Q: How does this minibinder sit on its target, a DUF1643 domain-containing protein from the PVC group?

Target: MFNECIFSPDRKYRYVLKHRWDDLMPEKACMWIGLNPSTADEQQLDPTLRRIKGFCVSHEFNCFHMLNIFAFRATDPKVMKLEDDPTGPENDRWLKEISDNCPLVVACWGTHGRHVGRSDAVIKLFSDHGKTLHCLGQTKEGYPVHPLYIPADAALKIL

Starting design: MKKPFEDFQKMLEDLSPEEREQFIKTFNQQMSFEFADDPEKSAEFEKEFKIFLKEDEEYLKSQ

Modelled complex:
Amino acid sequence: MFNECIFSPDRKYRYVLKHRWDDLMPEKACMWIGLNPSTADEQQLDPTLRRIKGFCVSHEFNCFHMLNIFAFRATDPKVMKLEDDPTGPENDRWLKEISDNCPLVVACWGTHGRHVGRSDAVIKLFSDHGKTLHCLGQTKEGYPVHPLYIPADAALKIL
Amino acid sequence: MKKPFEDFQKMLEDLSPEEREQFIKTFNQQMSFEFADDPEKSAEFEKEFKIFLKEDEEYLKSQ
Repeated sequence: MFNECIFSPDRKYRYVLKHRWDDLMPEKACMWIGLNPSTADEQQLDPTLRRIKGFCVSHEFNCFHMLNIFAFRATDPKVMKLEDDPTGPENDRWLKEISDNCPLVVACWGTHGRHVGRSDAVIKLFSDHGKTLHCLGQTKEGYPVHPLYIPADAALKIL
Repeated sequence: MKKPFEDFQKMLEDLSPEEREQFIKTFNQQMSFEFADDPEKSAEFEKEFKIFLKEDEEYLKSQ
């Protein structure tokens, strides 16, 4: 199990978590964008990341990059919502940069992505960057669904 | 694709009993947060989660 993380210098933000589970084949990575870091560290996948891995395996990827629309590290997302800058100063740069290296980018941040208009801002960011976002579905309000309570055989859609 | 919990045992099969318990607890916390503002979805999840918990107890007893 291979995890690599990119943190801000003060470690308040986690911009990227890379997980690769197969070093026998050339790297084929997909990118996933959630709400905020779940404090999953290099040593153990939480339920969300484990579900994401399952989707990646079913599409023949051997690596994922987990990013978030808010990079502020908080176990409780309510704490993140109180932060002055929950996004993080480098987060938009990392979102664009990682997407350039991944043929598939999946949005999965859920309804709480409405906070401070961040969902719309990220969608515009990728539209301006010329990169298509996929999702596993949308909530009633149109937000890309959280992957954890979605069947393993759910189809990817363009967001 | 109407059965989110159907393949959940497969996802958990390589975990120790202690790891399964922590995983299930974290899963409940994450989805309860996601659905907090949607009462219909919360109720649906709660029903399915209770059924899953019963099935997981039966699975562990059969080990």

A: The binder's first helix lies against target Arg50, Arg51, Tyr149 and Ala152. Its second covers target Pro47 and Leu148 and reaches His112, while its third also touches Tyr149. All structures and binding effects here are computed, not measured.

Q: What are S16P, M31L and K41L together likely to do to binding?

A: Likely enhance it, so this mutant becomes the parent for further edits. Binder Leu31 keeps methionine's contacts with target Leu148 and Tyr149 but leaves His146. Binder Leu41 now grazes Tyr149, and position 16 stays off the target. Leucine may suit this hydrophobic patch, though no edit can be credited alone.

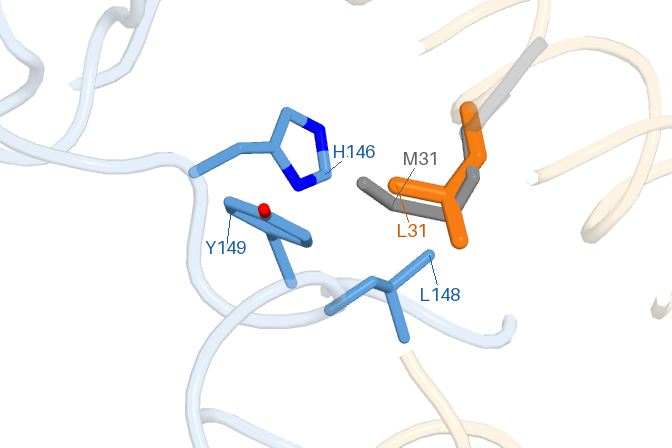
M31L beside target His146, Leu148 and Tyr149, with the old side chain gray, the new orange and target residues blue. Each close-up shows one of several predicted models, with close polar atoms joined by dashes; some don't hold up in repeat predictions, and the text doesn't count them.

Q: Is the mutant with D7N, Q30S and L31K a stronger binder than the parent, or a weaker one?

A: A far weaker one, as predicted, with a different pose. Binder Asn7 loses the hydrogen bond to target Ala152, Ser30 those to target Asp46 and Thr48, and Lys31 leaves the hydrophobic patch, which plausibly disfavors a charge. The parent stays.

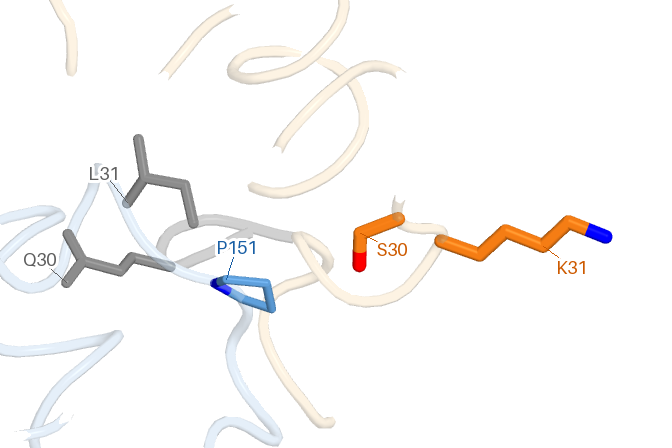
Q30S and L31K near target Pro151, with the old binder overlaid on the new pose.

Q: What's your best estimate for F33E: does it strengthen, weaken or preserve binding?

A: Weakens it greatly, by this estimate. Binder Phe33 nestles among target Leu35, Pro77, Lys78 and His112, whereas the mutant has no reliable placement. Glutamate probably cannot replace the ring's broad nonpolar surface, even with a lysine nearby.

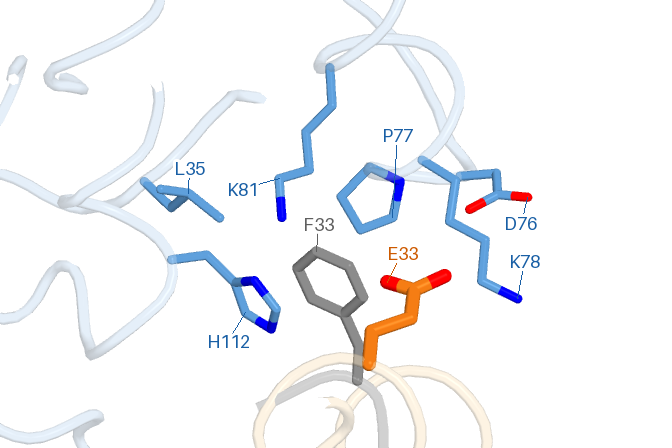
F33E overlaid on the parent's pose, near target Leu35, Pro77, Lys78 and His112.

Q: Could D7T with L15Y weaken the interaction?

A: Yes, it likely does. Binder Thr7 keeps the bond to target Ala152's backbone and meets Arg51, while binder Tyr15 hydrogen-bonds to target Arg50, which leucine only brushes. These contacts don't explain the decline. Neither edit is kept.

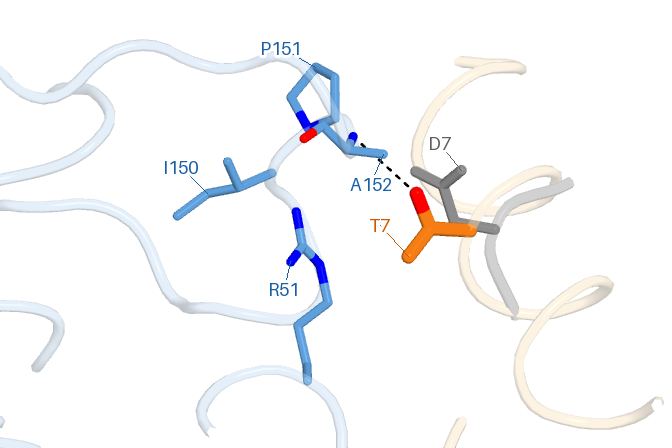
D7T beside target Arg51, Ile150, Pro151 and Ala152.

Q: What are M11F and E34S likely to do?

A: Likely diminish binding sharply, leaving the pose uncertain. In the parent, Met11 lies against target Arg50 and Arg51, and Glu34 contacts target Gly110 and His146 while hydrogen-bonding to Thr111. Serine may be too short, or phenylalanine too rigid.

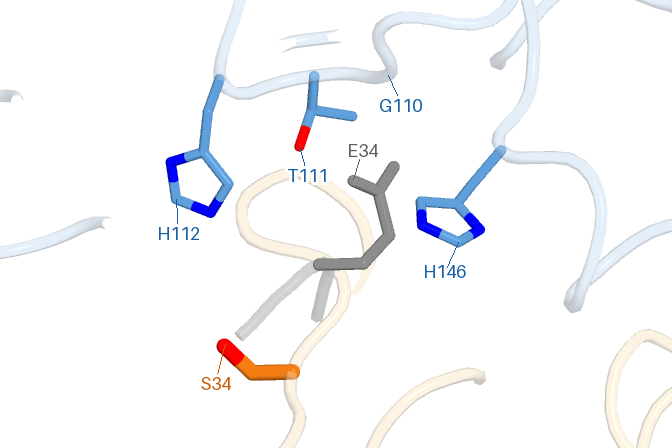
E34S overlaid on the parent's pose, near target Gly110, Thr111 and His146.

Q: Which better describes the mutant with F23Y and F27Y, stronger or weaker?

A: Weaker, by prediction. Both binder rings still touch target Pro47, but position 23 loses target Asp46, and binder Phe8 loses Pro47. The added hydroxyls gain no hydrogen bond to the target and may be costly to bury.

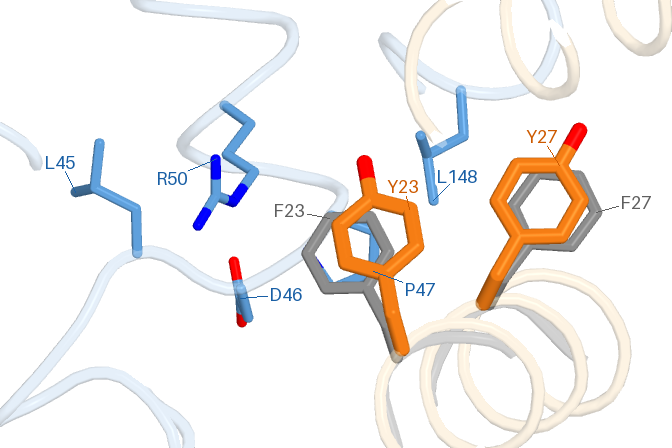
F23Y and F27Y beside target Asp46, Pro47, Arg50 and Leu148.

Q: By your estimate, does F23N strengthen, weaken or preserve binding?

A: Strengthens it, by this estimate, making a new parent. Binder Asn23 keeps target Pro47 but gives up Asp46 and Arg50, while binder Met11 gains Pro47 and Leu31 loses target Tyr149. A smaller residue may let its neighbors settle, though the contacts don't clearly explain the gain.

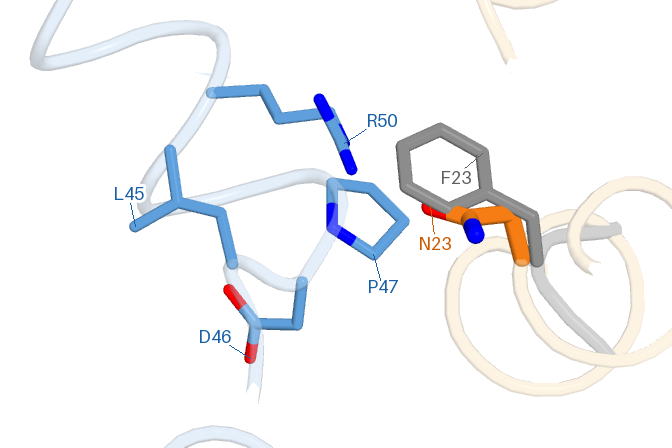
F23N beside target Asp46, Pro47 and Arg50.

Q: Could F27V, Q30M and E34D weaken the interaction?

A: Yes, likely by a lot, and the pose shifts. Binder Val27 trades target Leu148 for Pro47, Met30 lacks glutamine's hydrogen bonds to target Asp46 and Thr48, and Asp34 loses target Thr111, bonding through its backbone to His112 instead. Lost polarity at 30 and shorter reach at 34 may both matter.

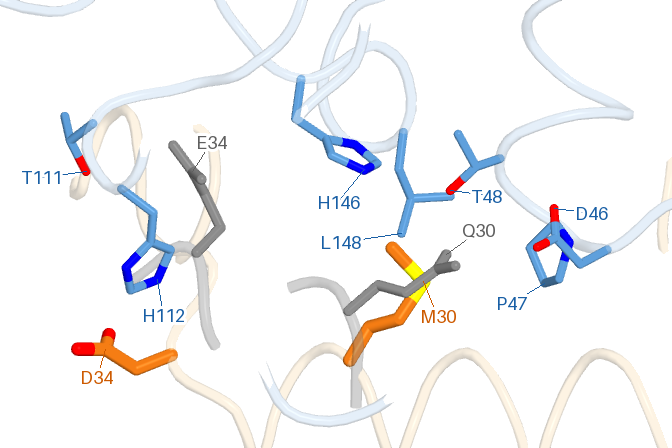
Q30M and E34D beside target Asp46, Thr48, Thr111 and His112.

Q: What are L15Y and S32K likely to do to binding?

A: Likely enhance it, and both join the parent. Where leucine simply rests on target Arg50, binder Tyr15 also hydrogen-bonds to it and to the backbone of target Leu45 and Asp46. Binder position 32 makes no lasting contact either way. Tyrosine looks the likelier contributor, but it isn't isolated, and its earlier showing with D7T suggests context matters.

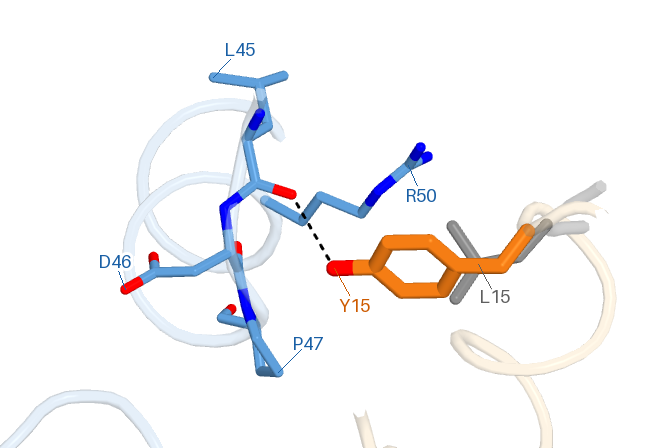
L15Y beside target Leu45, Asp46 and Arg50.

Q: Is the P4L mutant a stronger binder than this parent, or a weaker one?

A: A much weaker one, as modelled. Binder Pro4 touches target Tyr149 and Ile150; leucine keeps only Tyr149, which binder Phe5 and Leu31 both lose. Proline's compact ring may help seat the first helix.

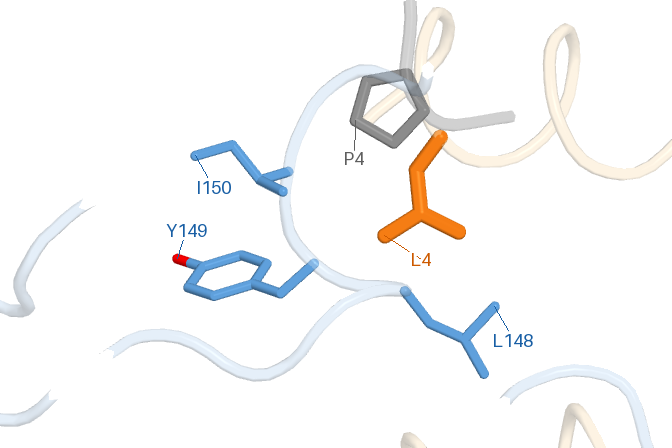
P4L beside target Leu148, Tyr149 and Ile150.

Q: Could you estimate how D14L, L31K and D38Y affect binding?

A: They weaken it severely, by this estimate, and no dependable pose emerges. The parent's Asp14 only skims target Arg50, but its Leu31 covers target Leu148 and Tyr149, and its Asp38 forms a salt bridge with target Lys140. Charging that patch and removing the bridge are both plausible causes.

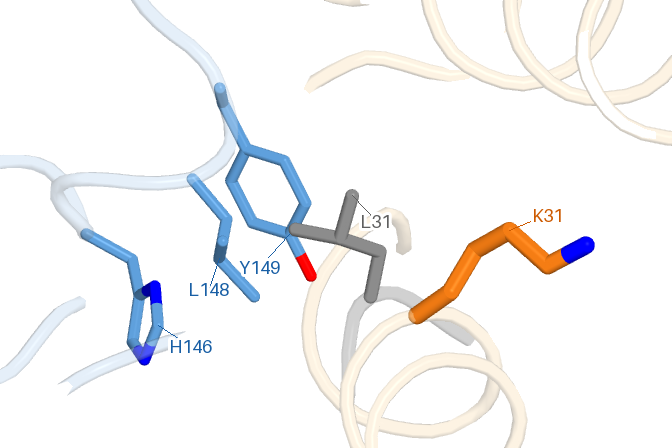
L31K beside target His146, Leu148 and Tyr149.

Q: Could K3Y weaken the interaction?

A: Yes, it likely weakens it considerably. Either side chain touches target Pro151, but elsewhere binder Pro4, Phe5 and Tyr15 lose target Ile150, Tyr149 and Leu45, respectively. The bulky ring may nudge the first helix out of place.

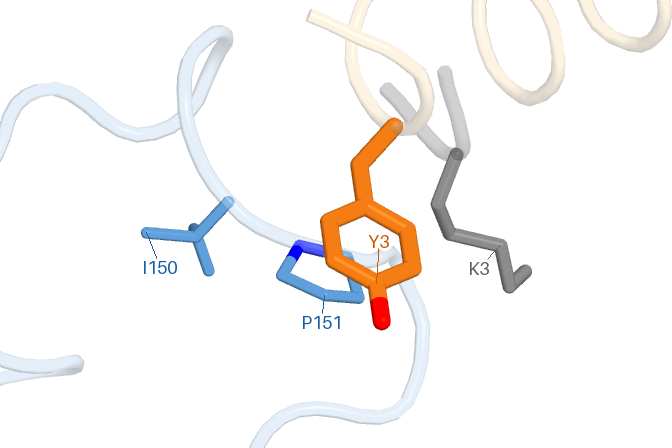
K3Y beside target Ile150 and Pro151.

Q: What are P4W, D7W and F45M likely to do?

A: Likely diminish binding greatly, with no trustworthy placement. The parent's Pro4 and Phe45 both touch target Tyr149, and its Asp7 hydrogen-bonds to target Ala152. The tryptophans may crowd this edge, though the edits can't be separated.

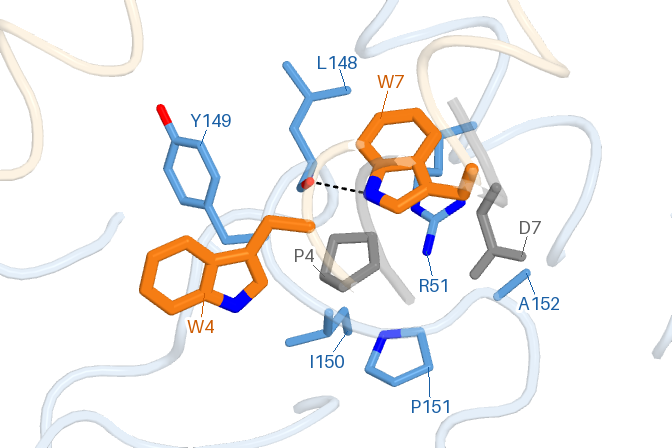
D7W and P4W beside target Arg51, Tyr149, Ile150 and Ala152.

Q: Do Y15L, Q30Y and E34N make a stronger binder or a weaker one?

A: A far weaker one is predicted. Binder Leu15 loses tyrosine's hydrogen bonds, and Asn34 only grazes the target around Thr111, where glutamate bonds. Binder Tyr30 bonds to target Ser38 and Asp46 but no longer to Thr48, which apparently doesn't compensate.

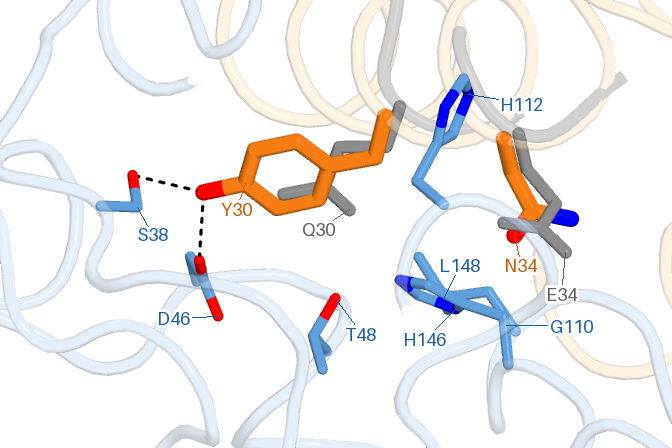
Q30Y and E34N beside target Ser38, Asp46, Thr48 and Gly110.

Q: What's your best estimate for M11E, E34N and D37K?

A: They weaken binding greatly, by this estimate. Binder Glu11 gains a salt bridge with target Arg51 but loses Pro47 and Arg50, and binder Asn34 moves from target Thr111 to Tyr149. Binder Lys37 forfeits aspartate's bridge to target Arg114 and sits near Lys81, probably adding repulsion.

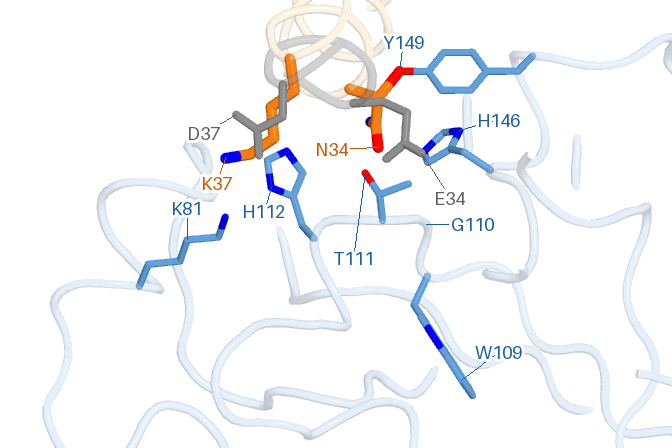
E34N and D37K beside target Lys81, Thr111, His112 and Tyr149.

Q: Could P4A, F33K and F35Y weaken the interaction?

A: Yes, likely drastically, leaving the pose unresolved. The parent's Pro4 and Phe35 rest on target Tyr149, and its Phe33 on target Leu35, Pro77 and His112. Swapping that last ring for a charge echoes F33E, though the other edits may contribute.

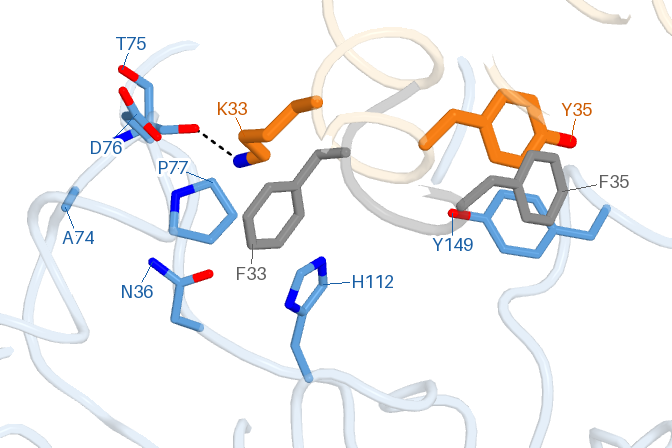
F33K and F35Y overlaid on the parent's pose, near target Pro77, His112 and Tyr149.

Q: Which design comes out best?

A: The one carrying L15Y, S16P, F23N, M31L, S32K and K41L. It is predicted to bind far better than the start, with a confidently modelled interface.

Its sequence: MKKPFEDFQKMLEDYPPEEREQNIKTFNQQLKFEFADDPELSAEFEKEFKIFLKEDEEYLKSQ

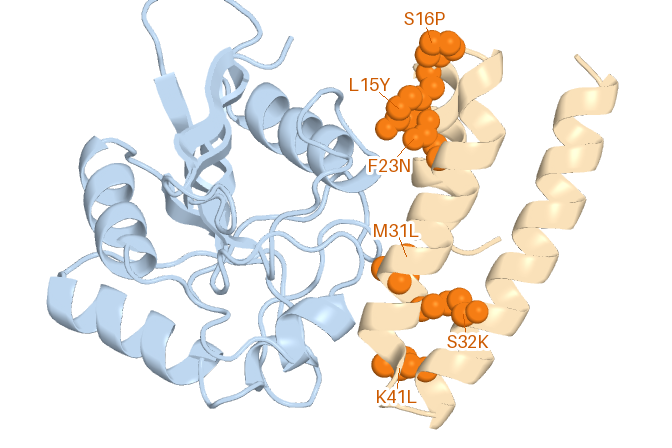
The whole final complex, target pale blue and binder pale orange, with side chains that differ from the start as orange spheres.

Q: What does this target want from a binder?

A: The predictions favor hydrophobic cover for target Leu148 and Tyr149, supplied by binder Phe5, Phe27, Leu31, Phe35 and Phe45. Single edits in the binder support compact Pro4, flexible Lys3, small Asn23 and aromatic Phe33.

They also favor polar groups with enough reach, though this evidence comes from combined edits: binder Tyr15 for target Arg50 and the nearby backbone, Gln30 for target Asp46 and Thr48, Glu34 for target Thr111, and Asp7 for target Ala152. Pliable binder Met11 lies along target Arg50 and Arg51, while acidic binder Asp37 and Asp38 pair with target Arg114 and Lys140.

In the binder, the predictions disfavor extra bulk at 3 or 4 and glutamate at 33. Less certainly, they disfavor lysine at 31, 33 or 37, replacing Gln30, and shortening Glu34.